# Residue Swaps in a Nanobody Facing an Archaeal AAA+ Lid Domain

The target is an AAA ATPase AAA+ lid domain-containing protein from Candidatus Woesearchaeota archaeon, possibly a single domain of it. The binder is a nanobody. All structures here are computed models, so every effect on binding is a prediction, not a measurement. Numbering is sequential along each chain.

Target sequence: MSLEKNVDIDRLLDKMDLFSGAEIKAVCTEAGYFAIRANRFRIKHDDFAKAIEKVRRDEKLEGRDYMHMFG

Starting nanobody sequence: QVQLVESGGGLVQAGGSLRLSCTASGRTSDNYVIAWFRQAPGKERDRVSAILLPGDFTWYHDSVKGRFTISRDNAKNTVYLQMNSLKPEDTAVYYCAARRLGRYGVPGKYDYWGQGTQVTVSS

The starting design sits on a surface that is part greasy, part acidic. In its CDR2, F57 packs among target residues M1, L3, C28, I43 and F48, while L52 touches F48 and P54 touches I24. T58 pairs backbone to backbone with L3. In CDR3, R99 forms salt bridges with target D10 and D14, and framework R47 forms another with D10. L101 packs on L13 and I24, and V33 in CDR1 also touches L13. R103 pairs through its backbone with D17 and F19 and packs on L18, P107 rests on D17, and the backbone of G108 hydrogen-bonds to D14. Framework K65 lies close to target R42, a pairing of like charges. This design is the first baseline; each variant is compared with the baseline of its moment.

## 1. L101V and P107R

Here is how the L101V, P107R variant looks: it is predicted to bind the target about as well as the baseline, which stays in place. Both swaps are in CDR3. V101 keeps the contacts of L101 with target L13 and I24, while position 107 shifts from D17 to D14. Valine is a slightly smaller greasy side chain than leucine, which probably explains why that contact survives.

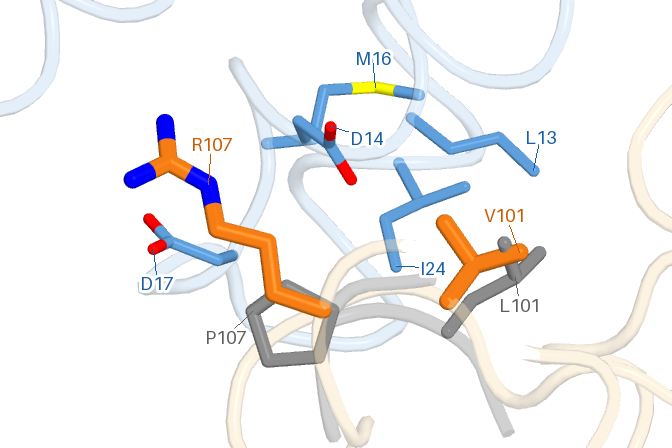
Close-up of L101V and P107R, with the old side chains in gray, the new ones in orange and target residues, including L13, D14, D17 and I24, in blue. These views use one predicted model apiece and draw its polar contacts as dashes; a bond that most other predictions lack is treated as absent in the text.

## 2. L52Y and R99A

L52Y with R99A, predicted binding outlook: strongly negative. The baseline is kept. L52 in CDR2 packs on target F48, and R99 in CDR3 holds salt bridges with D10 and D14 and packs on L13. The variant's own contacts cannot be placed reliably. Alanine has no charge to offer the two aspartates, a likely part of the loss, but the pair does not show how much L52Y adds.

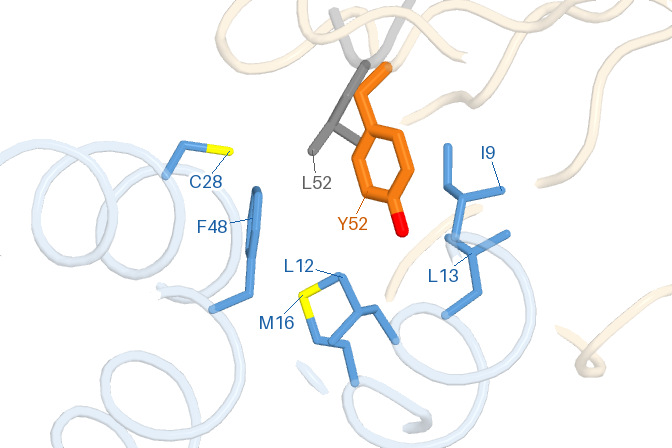
Close-up of L52Y, with target residues including L13, C28 and F48.

## 3. D56V and T58I

Consider D56V together with T58I, both in CDR2. The pair is predicted to hurt binding to the target, and the baseline stands. D56 makes only marginal contact with target M1, whereas T58 pairs with L3 through its backbone. Neither new residue has a dependable modelled position. Both swaps replace a polar side chain with a greasy one, which may suit this edge of the interface poorly, but the contacts do not settle which swap matters.

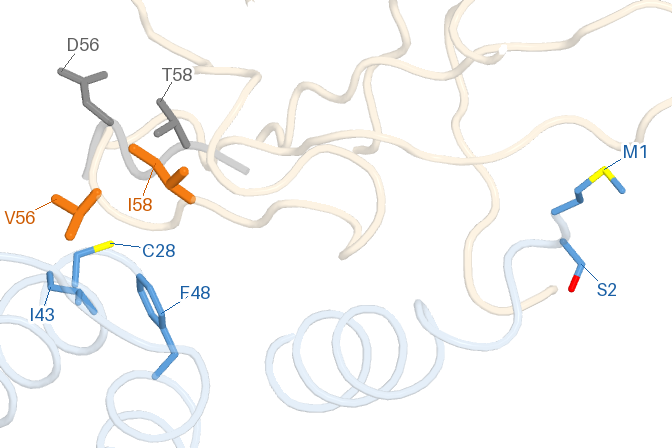
Close-up of T58I and D56V, with target residues including M1, I43 and F48.

## 4. L52G and G55N

For this binder, L52G and G55N together are predicted to hinder binding severely, so the baseline does not change. Both are in CDR2. L52 packs on target F48; G55 only grazes C28. The new contacts are too uncertain to read. Glycine has no side chain with which to cover F48, a plausible reason for some of the drop, though the effect of G55N is not separated.

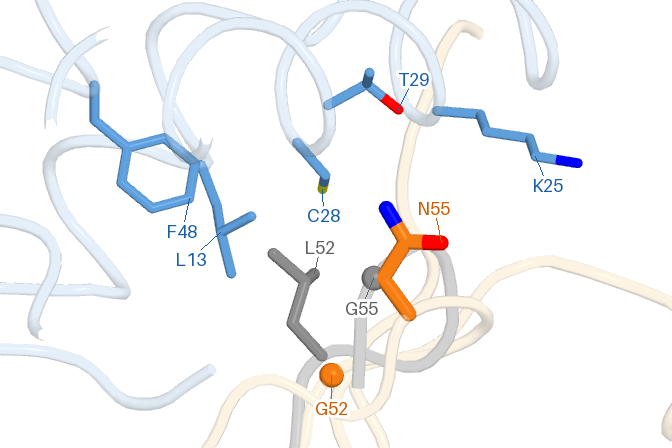
Close-up of G55N and L52G, with target residues including L13, C28 and F48.

## 5. G108L and Y110H

Mutant G108L, Y110H; target binding is predicted to be greatly diminished. The baseline remains. Both positions are in CDR3. The backbone of G108 hydrogen-bonds to target D14, while Y110 has no steady contact with the target. The model does not place either replacement with confidence. Leucine brings bulk where glycine had none, which may disturb the loop beside D14, but this variant alone cannot divide the blame.

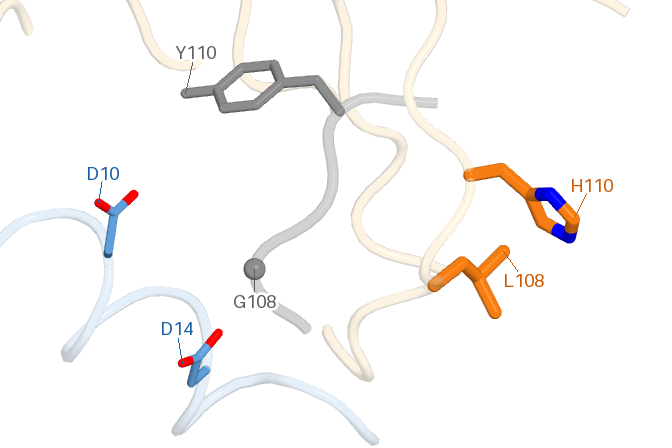
Close-up of G108L and Y110H, with the variant laid onto the earlier design's pose and target residues D10 and D14.

## 6. R103P and G108Y

The R103P, G108Y variant, again in CDR3, comes out as follows: it is predicted to bind the target far worse, and it is not carried forward. R103 pairs through its backbone with target D17 and F19 and packs on L18; G108 offers its backbone to D14. No trustworthy contacts emerge for the new pair. Proline lacks the backbone hydrogen that ordinary residues can donate, so it probably suits a backbone-paired position badly. The share due to G108Y is unknown.

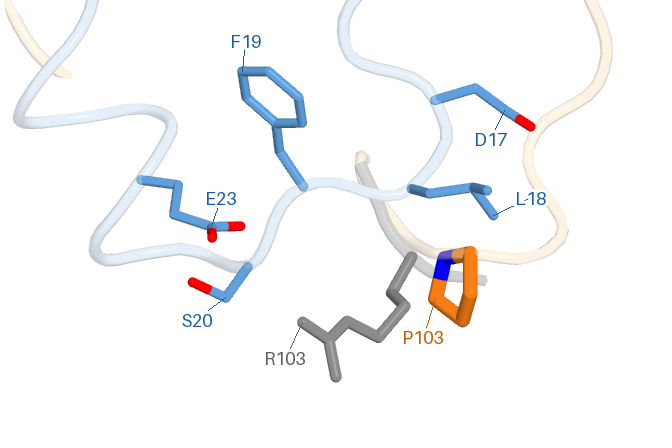
Close-up of R103P, with the variant laid onto the earlier design's pose and target residues including D17, L18 and F19.

## 7. F57W and L101I

F57W with L101I, predicted binding outlook: neutral. The baseline is retained. W57 in CDR2 keeps all the target contacts of F57 and adds A31; I101 in CDR3 keeps L13 and I24 and adds M16. Elsewhere, N31 and W59 gain contacts, but R103 loses its backbone bond with D17 and P107 leaves D17. Both swaps preserve greasy character, and the gains may simply be offset by the losses.

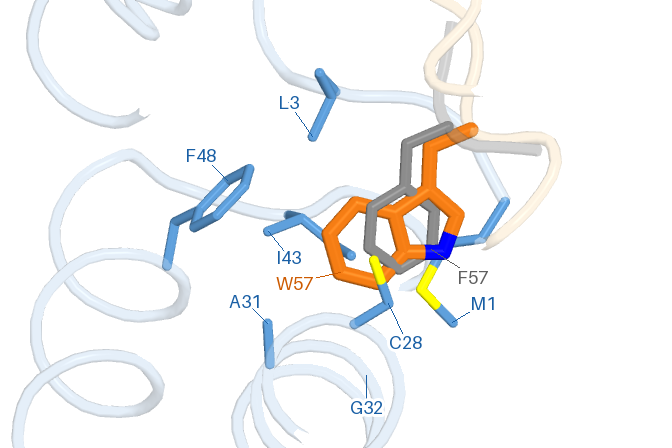
Close-up of F57W, with target residues including M1, L3, C28, I43 and F48.

## 8. P54F and L101V

Now take P54F, in CDR2, with L101V, in CDR3. The pair is predicted to help binding to the target, and this variant becomes the new baseline. P54 touches target I24, while F54 reaches both I24 and C28. V101 packs on L13, M16 and I24. W59 now packs on L3 and its side chain bonds to the backbone of K5, and Y110 bonds to D10, although R103 loses its backbone bond with D17. The broad aromatic ring of phenylalanine probably covers this greasy patch better than proline does, but the swaps are not separated here.

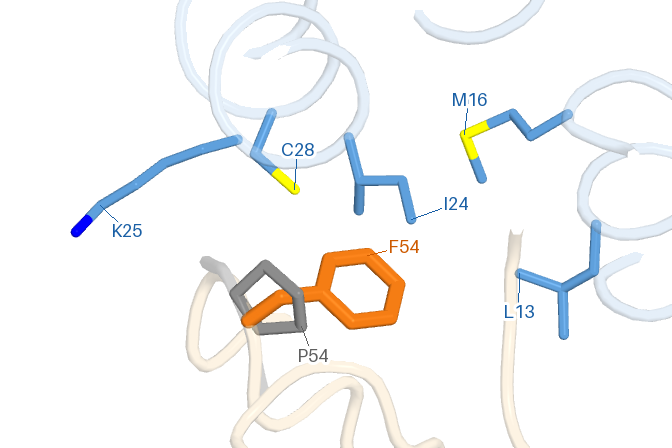
Close-up of P54F, with target residues including I24, K25 and C28.

## 9. F54M and G108R

For this binder, F54M and G108R together are predicted to hinder binding, and the baseline holds. M54 keeps target I24 and C28 and adds K25. R108 keeps the backbone bond to D14 and adds a salt bridge with it, but also sits near R11, a like charge. T58 loses its backbone bond with M1, and W59 loses its contacts with L3 and K5. The repulsion from R11 may offset some of the attraction to D14; the pair leaves the main cause open.

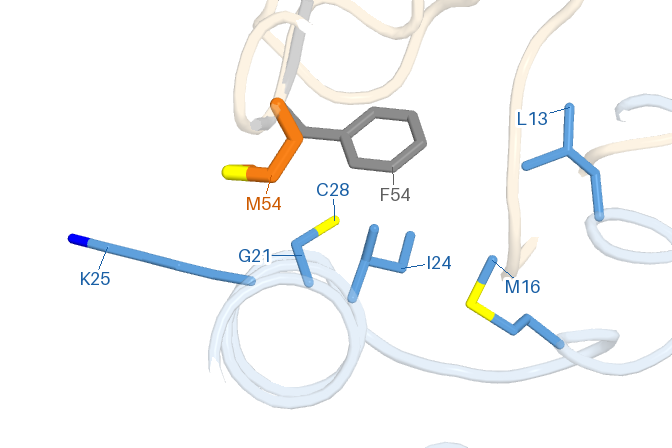
Close-up of F54M, with target residues including I24, K25 and C28.

## 10. F57L and P107R

Mutant F57L, P107R; target binding is predicted to be enhanced, and this variant becomes the baseline. L57 in CDR2 touches the same five target residues as F57: M1, L3, C28, I43 and F48. In CDR3, position 107 gives up D17 and keeps D14. Leucine may fit the greasy pocket with less bulk, while arginine's positive charge suits an acidic neighbourhood. Neither swap can claim the gain alone.

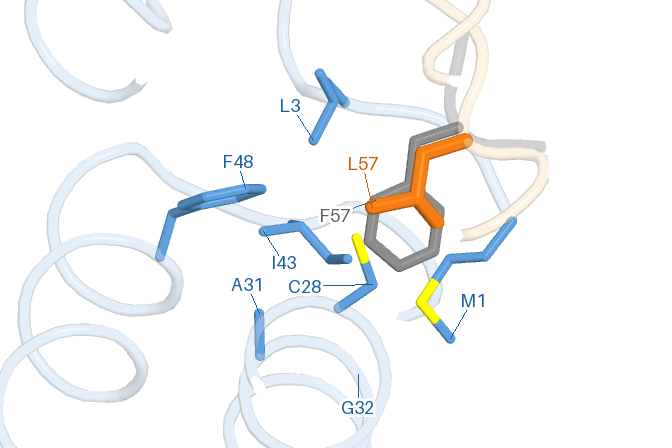
Close-up of F57L, with target residues including M1, L3, C28, I43 and F48.

## 11. F54I

The single-swap F54I variant reads this way: it is predicted to bind the target worse, so the baseline stays. I54 keeps target I24 but trades C28 for G21 and K25. Nearby, L52 moves from F48 to L13. Isoleucine is greasy but lacks an aromatic ring, and that lost surface is a likely reason for the decline.

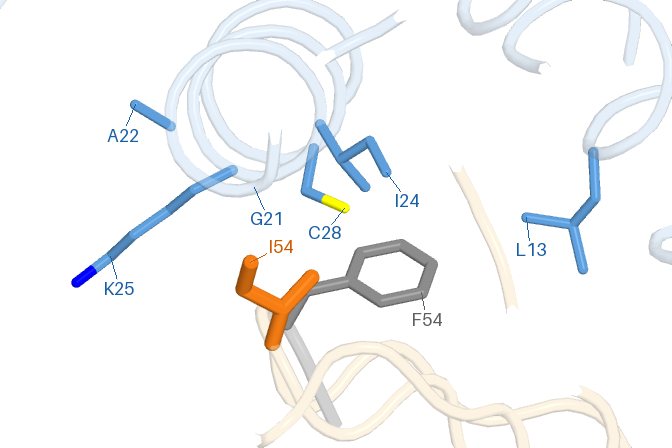
Close-up of F54I, with target residues including G21, I24, K25 and C28.

## 12. F54M

F54M on its own, predicted binding outlook: negative. The baseline is unchanged. M54 packs on target G21, I24 and K25, no longer on C28. L52 gains C28 and Y110 packs on D10, yet these additions do not rescue the prediction. Methionine is long and flexible, so it probably replaces the firm aromatic surface of phenylalanine poorly.

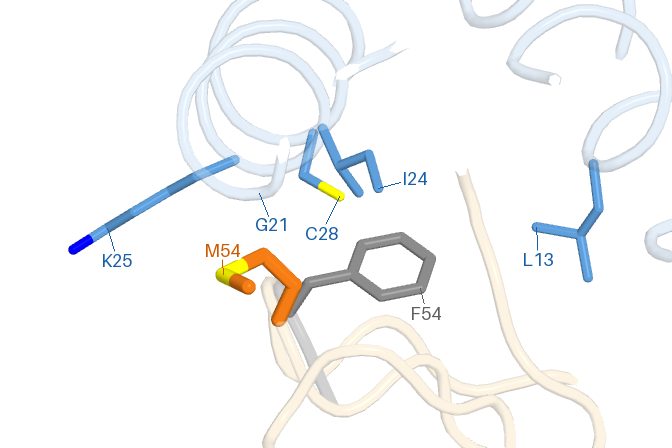
Close-up of F54M, with target residues including G21, I24, K25 and C28.

## 13. Y110H

Turn to Y110H, a single swap in CDR3. It is predicted to help binding to the target, and it sets the new baseline. The contacts do not explain why: Y110 hydrogen-bonds to target D10, whereas H110 has no steady contact, and the backbone bond from G108 to D14 also disappears. The only listed gain is R103 packing on S20.

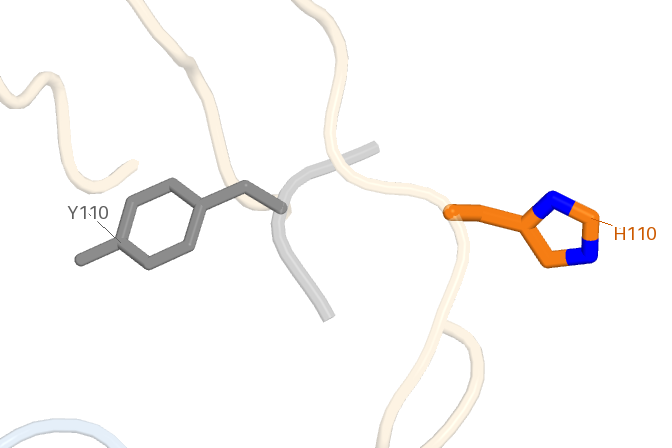
Close-up of Y110H, with the old binder laid onto the new pose; no target residue is close enough to be drawn.

## 14. V101Y and R103N

For this binder, V101Y and R103N together are predicted to hinder binding drastically, and the baseline survives. Both are in CDR3. V101 packs on target L13, M16 and I24; R103 pairs by backbone with D17 and F19 and packs on L18 and S20. The replacements have no firmly modelled contacts. Tyrosine is much larger than valine and may not fit the same space, but R103N could be equally responsible.

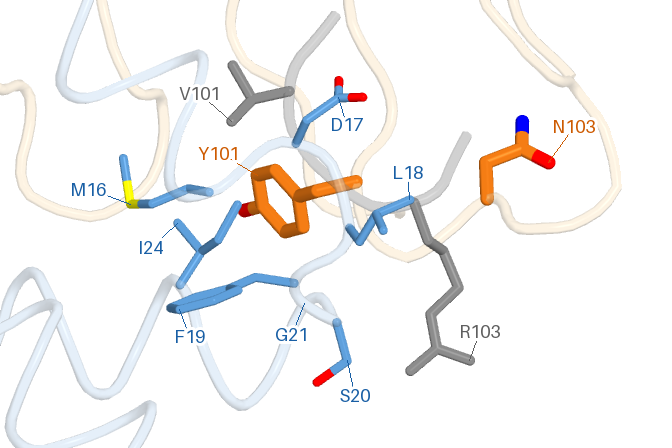
Close-up of R103N and V101Y, with target residues including M16, D17, L18, F19 and I24.

## 15. L57R and G108A

Mutant L57R, G108A; target binding is predicted to be heavily diminished, and the baseline is kept. L57 in CDR2 packs on target M1, L3, C28 and I43, while G108 in CDR3 now sits only at the margin of D14. Contacts for the new residues remain unresolved. Arginine's charge is a poor match for greasy surroundings, a likely contributor, though G108A is not tested separately.

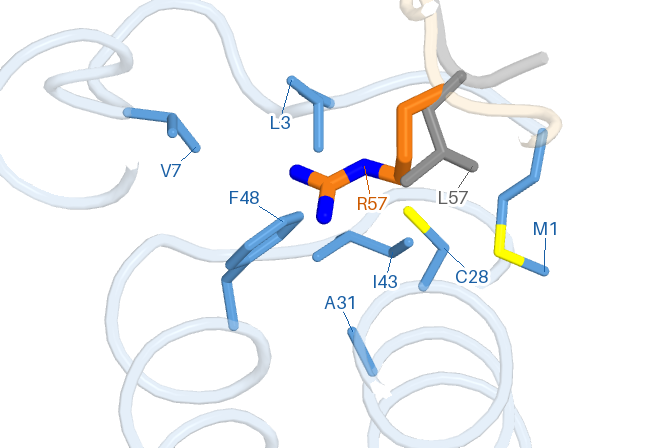
Close-up of L57R, with the variant laid onto the earlier design's pose and target residues including M1, L3, C28 and I43.

## 16. D56E and R103Y

The D56E, R103Y variant can be summed up so: it is predicted to bind the target worse, and the baseline stays. E56 in CDR2 grazes target M1 just as D56 does. Y103 in CDR3 keeps the backbone pairing with D17 and F19 and the contact with L18, but loses S20. T58 also drops its backbone bond with M1. Losing arginine's positive charge beside acidic D17 may contribute, though no salt bridge is modelled there.

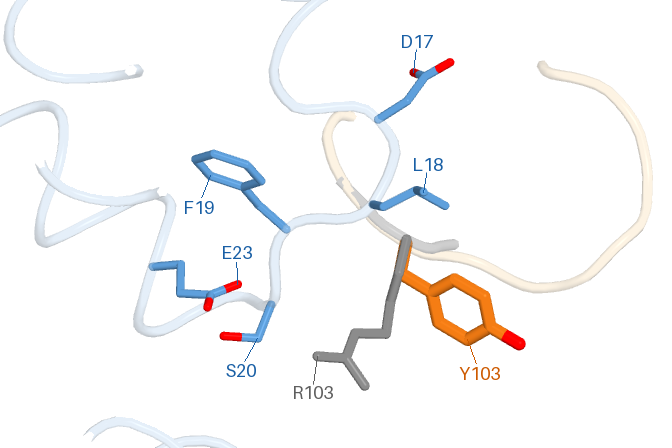
Close-up of R103Y, with target residues including D17, L18, F19 and S20.

## The final design

The overall best is the variant that introduces Y110H. Relative to the starting design it carries P54F, F57L, L101V, P107R and Y110H, and it is predicted to bind far better. Its modelled interface is held with moderate confidence.

Final nanobody sequence: QVQLVESGGGLVQAGGSLRLSCTASGRTSDNYVIAWFRQAPGKERDRVSAILLFGDLTWYHDSVKGRFTISRDNAKNTVYLQMNSLKPEDTAVYYCAARRVGRYGVRGKHDYWGQGTQVTVSS

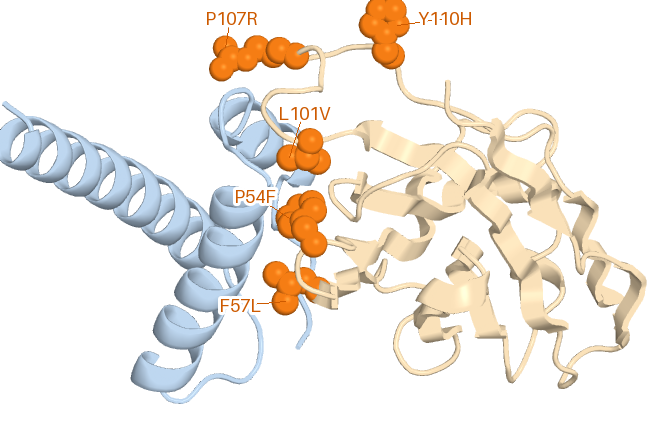
The whole final complex, with the target in pale blue, the binder in pale orange and the side chains that differ from the start as orange spheres.

## What this target wants from a binder

The predictions favor greasy CDR2 side chains over the target's M1, L3, I24, C28, I43 and F48. Position 54 gives the clearest lesson: phenylalanine is favored over methionine and isoleucine, each of which lowers the prediction as a single swap. At 57, leucine appears in an improved pair, tryptophan in a neutral one and arginine in a much weaker one, so a greasy residue looks wise and a charge risky. Leucine at 52 is worth keeping, since both pairs that replace it fall sharply.

In CDR3, position 101 appears to want a modest aliphatic residue against L13, M16 and I24; leucine, valine and isoleucine are all tolerated, while tyrosine appears only in a failing pair. Positive charge suits the acidic stretch of D10, D14 and D17: R47 and R99 form salt bridges there, and R107 is compatible with it. R103 is best retained, because proline, asparagine and tyrosine all accompany losses, even when tyrosine preserves the backbone pairing. Glycine at 108 is the cautious choice, as every pair that replaces it declines, though none isolates it. H110 is favored on its own, for reasons the contacts leave open. D56 and T58 are also safer left alone, with the same doubt about paired swaps.